# Shaping a minibinder against an EVE domain

The target was an EVE domain-containing protein from Rhodobacterales, and the sequence used may represent just one domain of it. Its binding site combined helices, loops and strands, with several positively charged arginines around a hydrophobic patch.

Target sequence: METKYWIGVVGAKHAVTGRTRGICAFSHGKEQAISKLAPGDRFAYYAPREGYRAGDAVQAFVATGTVGDGEPFEADFDGNPAWVRSATYELETRAPIRPLLEPLSFVTNPKNWGMAFRRSLFEISTDDFLLIETAMRDT

Starting binder, 63 residues long: EIEIDEEDLEEYGDGYYYLDYYDEEKKRLISFAFEKNDDGTYTLVEYVIFYEDSNKPVTIYPA

Modelled complex:
Amino acid sequence: METKYWIGVVGAKHAVTGRTRGICAFSHGKEQAISKLAPGDRFAYYAPREGYRAGDAVQAFVATGTVGDGEPFEADFDGNPAWVRSATYELETRAPIRPLLEPLSFVTNPKNWGMAFRRSLFEISTDDFLLIETAMRDT
Amino acid sequence: EIEIDEEDLEEYGDGYYYLDYYDEEKKRLISFAFEKNDDGTYTLVEYVIFYEDSNKPVTIYPA
């Protein structure tokens, strides 16, 4: 019932595919991951790099979206099957992580801050989501 | 004490090296953070346990 706010850790190219296709996927397209989200939930994609463990470093939030109506379904995602939900995308600018390390409450150790992003899908506070949105709008 | 395959380590831009282990039995992810030493060995800095049913991870520092 309550709207939830999520971080998805994906390659930047994944976010582009998702925005182009109007779908979202998390944790390499696993059904268990997408099933945690509900219609109306919101998410931000964080990209360590352009691709999965590949390509140039990005280290930024790269997109926000809202989960659409309907149930999860299987679709092709960049040539691989994935469990997805429909989604509408809002912001697409890149907000680097470094200025956000102190204010984001889910970053508990700013030295090895990469630890926070080892989970590929996790819930965050409304305030943290607003910080990310503000940073993306100011970019 | 533990042999680490360098191919499994991932860098995230913070200067640390990360390794994940997923425990299917207990439904938890354990993520390890290492510093790389000058001699090519790795020192564990911390590990964190992420539970599937909790948004509150448990951080453990080595002695």

At the outset, the binder's strands lay across target Met115, Arg118 and Arg119, while a loop near its N-terminus reached toward target Arg53 and Arg98. Each trial altered the best design so far, called the template, and was compared with it. All structures and effects on binding were computed rather than measured.

## The strands facing target Met115

The first trial put glycine in place of Ser31, on the binder's second strand, and was predicted to diminish binding sharply. Serine had rested against target Met115 and Arg118, and without it the binder could not be placed reliably. Glycine has no side chain and tends to destabilize strands, so both the fit and the fold may have suffered.

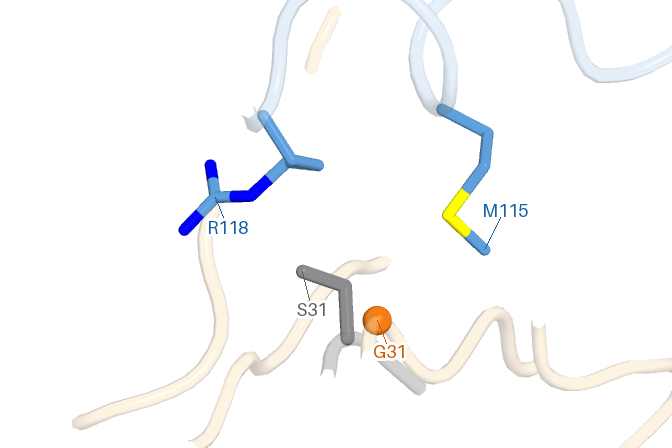
Glycine in place of binder Ser31 beside target Met115 and Arg118, with the old side chain in gray, the new residue in orange and target residues in blue. Each close-up shows one of several predicted models, with close polar atoms joined by dashes; a bond that most other predictions lack is treated as absent in the text.

With methionine in place of Glu46, on the third strand, predicted binding also fell steeply. The glutamate had formed a hydrogen bond to target Asn112, for which methionine is a poor partner. That loss was a plausible cause, though there was no dependable model of the new complex.

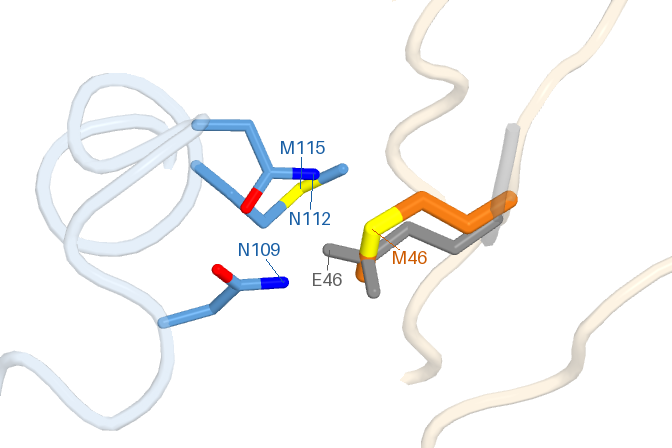
Methionine in place of binder Glu46, with target Asn109, Asn112 and Met115.

## The N-terminal loop and target Arg118

Glutamine in place of Glu10, in the N-terminal loop, was predicted to diminish binding greatly. Glutamate had lain against target Arg53 and formed salt bridges with both Arg53 and Arg118. The variant had no convincing docked arrangement, and since glutamine is similar in size but neutral, the missing charge was the likely reason.

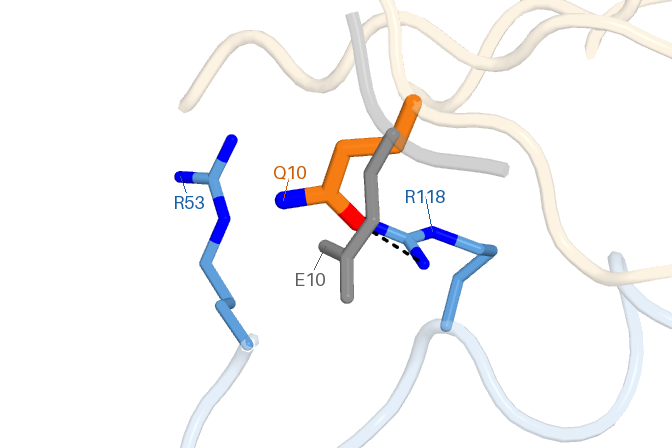
Glutamine in place of binder Glu10, with target Arg53 and Arg118.

The next trial combined leucine in place of Tyr12 with leucine in place of Phe50, and modelled binding was much diminished. From the loop, Tyr12 had touched target Pro48, Gly114, Phe117 and Arg118 and hydrogen-bonded to the Phe117 backbone. From the third strand, Phe50 had covered target Met115 and Arg119. The smaller leucines may have filled these spaces poorly, but the complex was too uncertain to inspect, and neither change could be blamed alone.

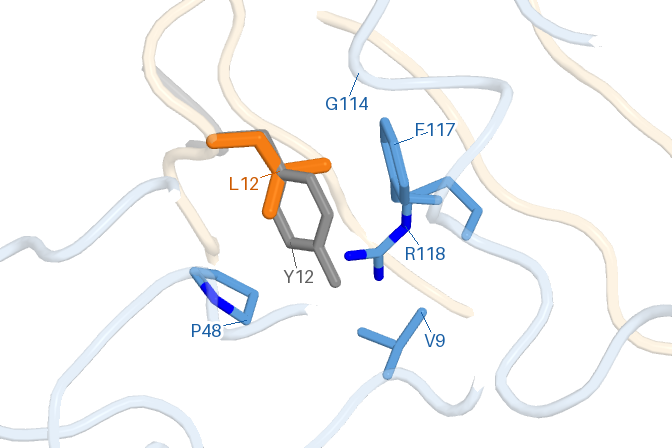
Leucine in place of binder Tyr12, with target Val9, Pro48, Gly114, Phe117 and Arg118.

Tyrosine in place of Glu7, earlier in the loop, was predicted to boost binding and entered the template. Glu7 had used its backbone to hydrogen-bond to target Arg53, whereas the tyrosine only grazed that residue. Meanwhile, binder Asp20 settled against target Arg118, suggesting an indirect benefit through the way the binder sat.

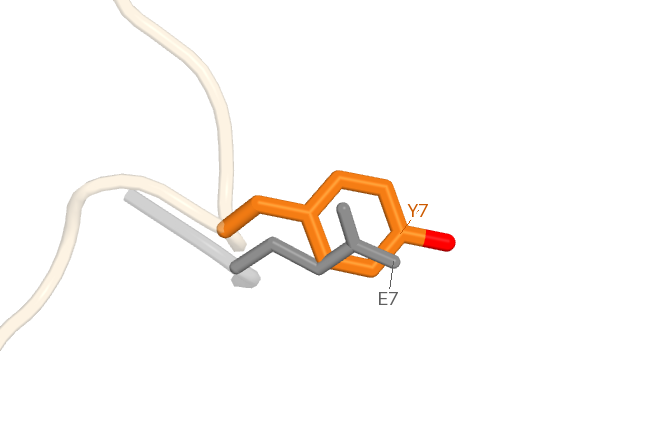
Tyrosine in place of binder Glu7, with no target residue near enough to be drawn.

Putting glutamate in place of Tyr12 left predicted binding about the same, and the template kept its tyrosine. Of the ring's contacts, only the one with target Gly114 survived as a close fit, but the glutamate formed a salt bridge to target Arg118. That attraction may have offset the lost packing and hydrogen bond.

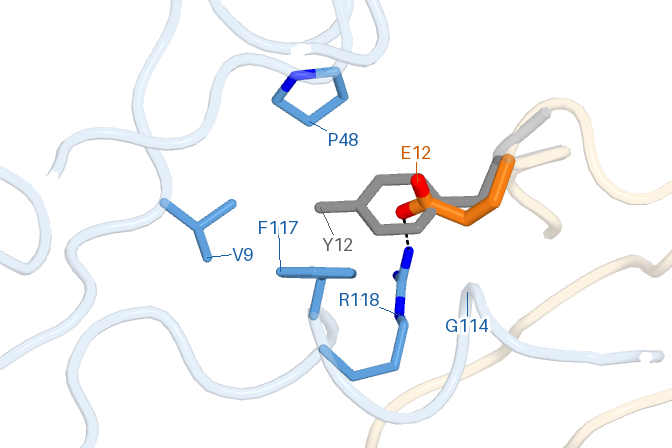
Glutamate in place of binder Tyr12, with target Val9, Pro48, Gly114, Phe117 and Arg118.

On the first strand, glutamate in place of Asp20 was predicted to diminish binding severely. Aspartate had nestled against target Arg118 in a salt bridge, and the variant yielded no trustworthy complex. Because the charge was unchanged, the extra methylene group probably put the carboxylate out of position.

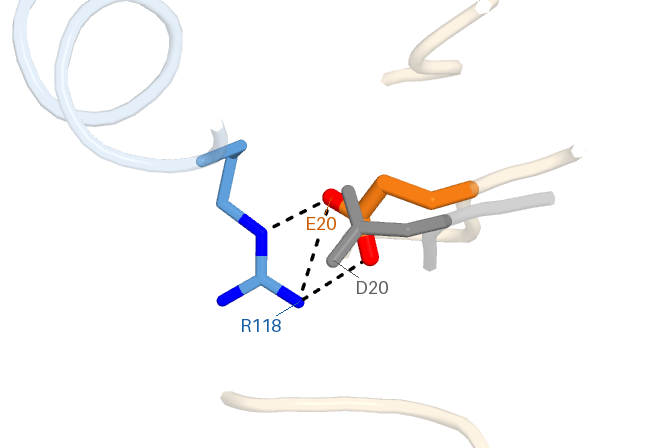
Glutamate in place of binder Asp20, with target Arg118.

## The fourth strand, away from the interface

Valine in place of Ile60 boosted predicted binding and was carried forward. Neither residue made lasting contact with the target from this fourth-strand position. Elsewhere, binder Asn55 regained contacts seen at the start, leaning on target Glu123 and hydrogen-bonding to its backbone. The smaller side chain may have subtly adjusted the binder's sheet.

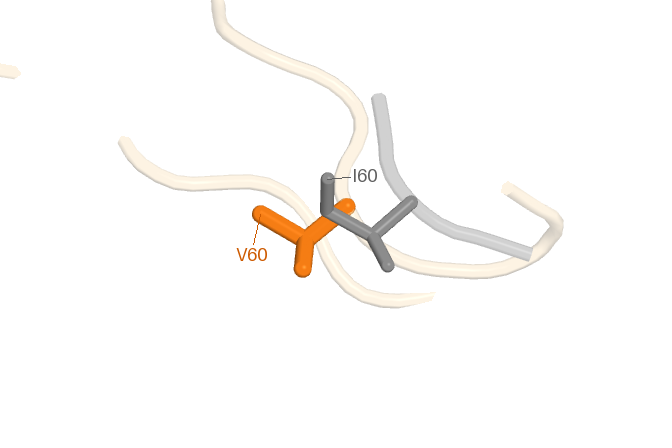
Valine in place of binder Ile60, with no target residue close enough to show.

## The loop and the third strand

Leucine in place of Gly13, in the loop, was predicted to diminish binding substantially. Its backbone kept the hydrogen bond to target Arg98 and added one to Gln59, and it touched target Arg49, Ala57 and Gln59. Its neighbors gained backbone hydrogen bonds too. However, binder Tyr12 slipped off target Arg118, binder Asp14 lost its bond to the target Trp113 backbone, and binder Asn55 no longer leaned on target Glu123. The added bulk seemed to trade valuable contacts for less useful ones.

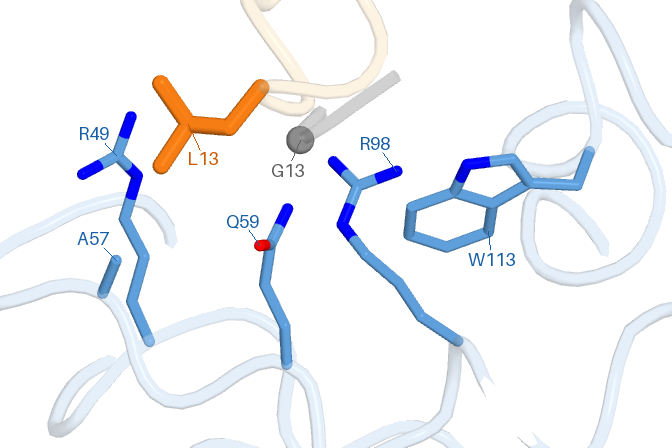
Leucine in place of binder Gly13, with target Arg49, Ala57, Gln59, Arg98 and Trp113.

Back on the third strand, leucine in place of Glu46 brought a large drop in predicted binding. In this template, glutamate both hydrogen-bonded to target Asn112 and lay against Met115, while leucine merely brushed those residues and Asn109. Although binder Tyr7 gained a backbone bond to target Arg53, binder Tyr18 lost its bond to target Gly114 and binder Asn55 let go of target Glu123. The disturbance apparently spread across the interface.

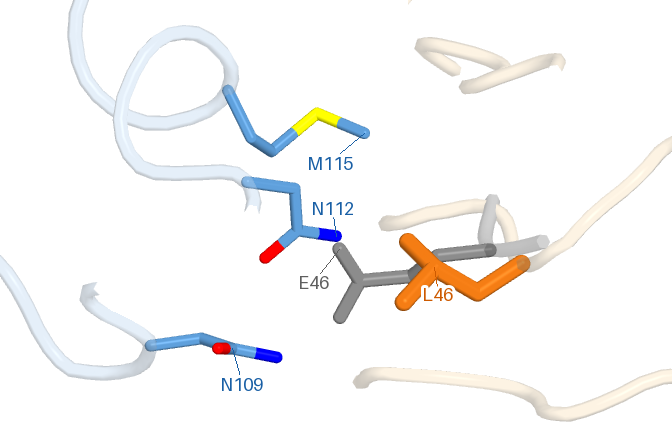
Leucine in place of binder Glu46, with target Asn109, Asn112 and Met115.

Aspartate in place of Glu11 was predicted to diminish binding. This loop residue went from skimming target Arg49 to forming a backbone hydrogen bond with it, but binder Asp20 lost its close fit against target Arg118. That loss may have outweighed the new bond.

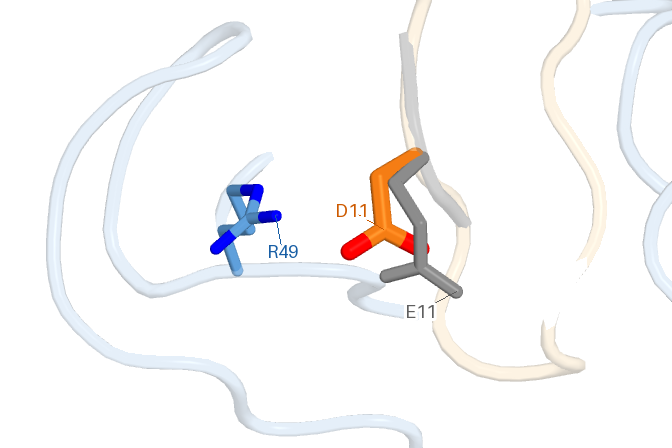
Aspartate in place of binder Glu11, with target Arg49.

With aspartate in place of Glu46, computed binding was greatly diminished, and the binder's position on the target became uncertain. Aspartate kept the negative charge, but being one carbon shorter, it may have been unable to reach target Asn112 and Met115 as glutamate had.

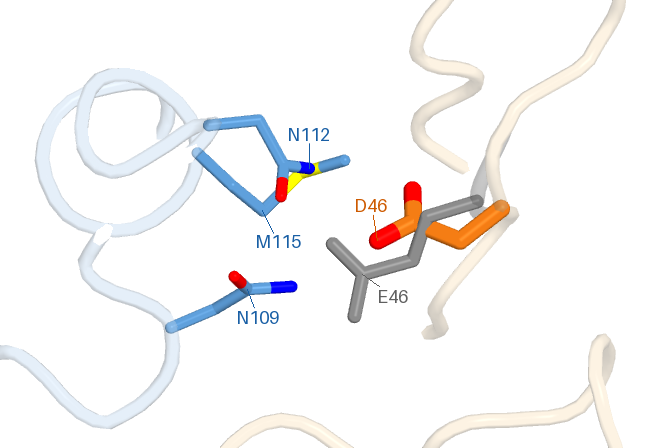
Aspartate in place of binder Glu46, overlaid on the template's pose, with target Asn109, Asn112 and Met115.

Glycine in place of Glu1, together with phenylalanine in place of Tyr12, was predicted to boost binding, and both changes joined the template. The binder's first residue had no persistent target contact before or after. Phenylalanine preserved the ring's contacts with target Pro48, Gly114, Phe117 and Arg118 while giving up the hydrogen bond to the Phe117 backbone. That bond therefore appeared dispensable, though the gain could not be assigned to either change alone.

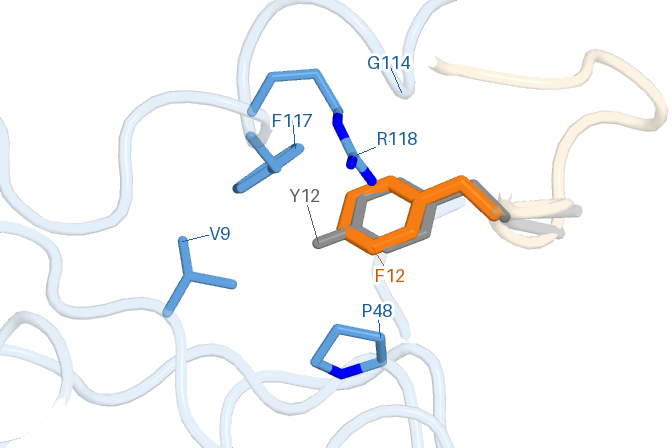
Phenylalanine in place of binder Tyr12, with target Val9, Pro48, Gly114, Phe117 and Arg118.

Glutamate in place of Asp8 made no appreciable difference to predicted binding and was not kept. The aspartate's backbone had hydrogen-bonded to target Arg53, whereas glutamate made only glancing contact. This bond from the loop seemed to contribute little.

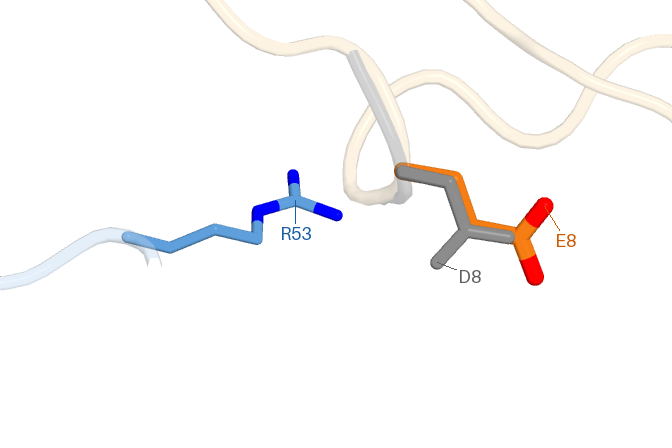
Glutamate in place of binder Asp8, with target Arg53.

Asparagine in place of Glu46 was predicted to diminish binding heavily. It retained the hydrogen bond to target Asn112, and binder Glu52 gained one to target Gln32, but the position lost its contact with target Met115. Bonding to Asn112 was evidently not enough. Taken with methionine, leucine and aspartate, this suggested that the position needed glutamate's length and charge together.

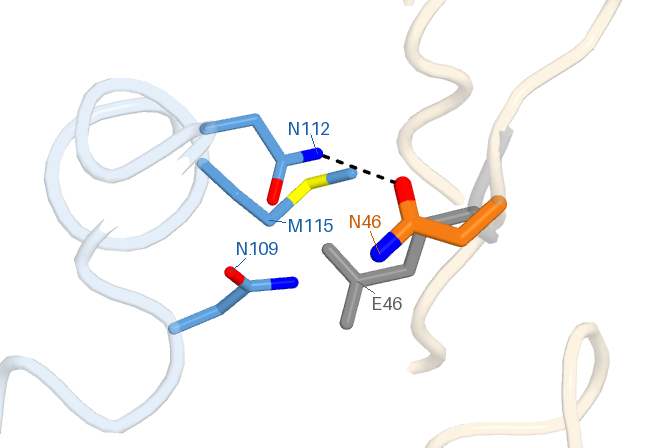
Asparagine in place of binder Glu46, with target Asn109, Asn112 and Met115.

In the loop, serine in place of Glu10 diminished predicted binding. The short, neutral side chain scarcely reached target Arg53 and Arg118, and the salt bridges disappeared. Binder Phe12 also left Arg118 and picked up contacts with target Tyr46 and Trp113. As with glutamine, lost charge was the likely cost, perhaps softened here by the ring's new contacts.

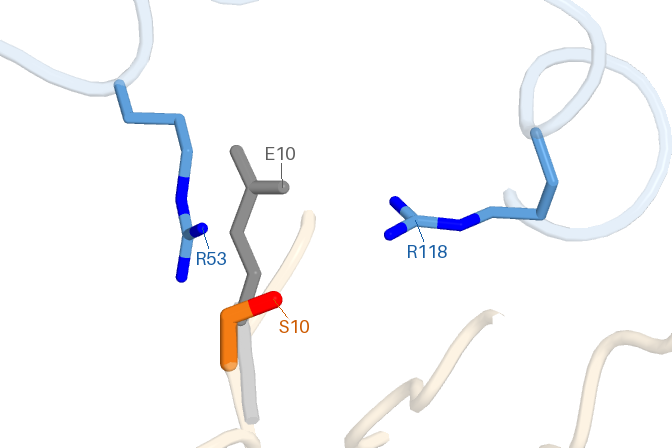
Serine in place of binder Glu10, with target Arg53 and Arg118.

## The whole interface

The best design carried glycine in place of Glu1, tyrosine in place of Glu7, phenylalanine in place of Tyr12 and valine in place of Ile60. Together, these changes were predicted to boost binding greatly over the start, and the interface was modelled with confidence.

Final binder: GIEIDEYDLEEFGDGYYYLDYYDEEKKRLISFAFEKNDDGTYTLVEYVIFYEDSNKPVTVYPA

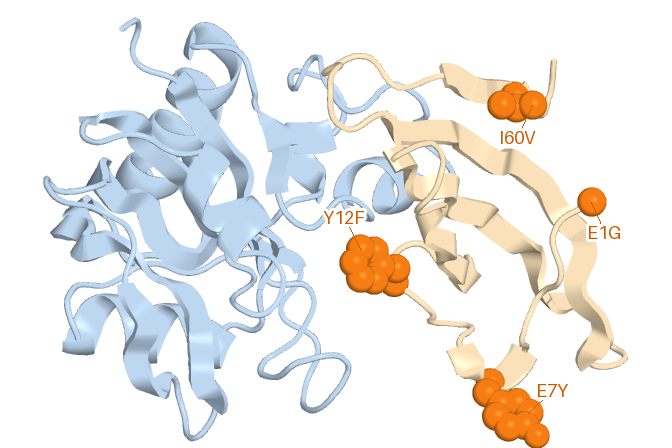
The final complex, with the target in pale blue, the binder in pale orange and side chains that differ from the start as orange spheres.

The predictions favored a binder with precisely placed acids: Glu10 bridging target Arg53 and Arg118, the shorter Asp20 against Arg118, and Glu46 reaching target Asn112 and Met115. They also favored glycine at binder position 13, serine at 31, and an aromatic ring at 12 beside target Pro48 and Phe117, although glutamate there did about as well as tyrosine. Binder Asp14 and Tyr18 hydrogen-bonded to the target backbone around Gly114, while binder Leu29, Val48 and Phe50 offered a hydrophobic surface to target Met115 and Arg119, though none of these was tested alone.

The changes to avoid, by these predictions, were neutralizing binder Glu10, lengthening Asp20, altering the length or charge of Glu46, stripping the side chain from Ser31 and adding bulk at Gly13. The predicted gains came from designs that kept the central salt bridges and packing intact.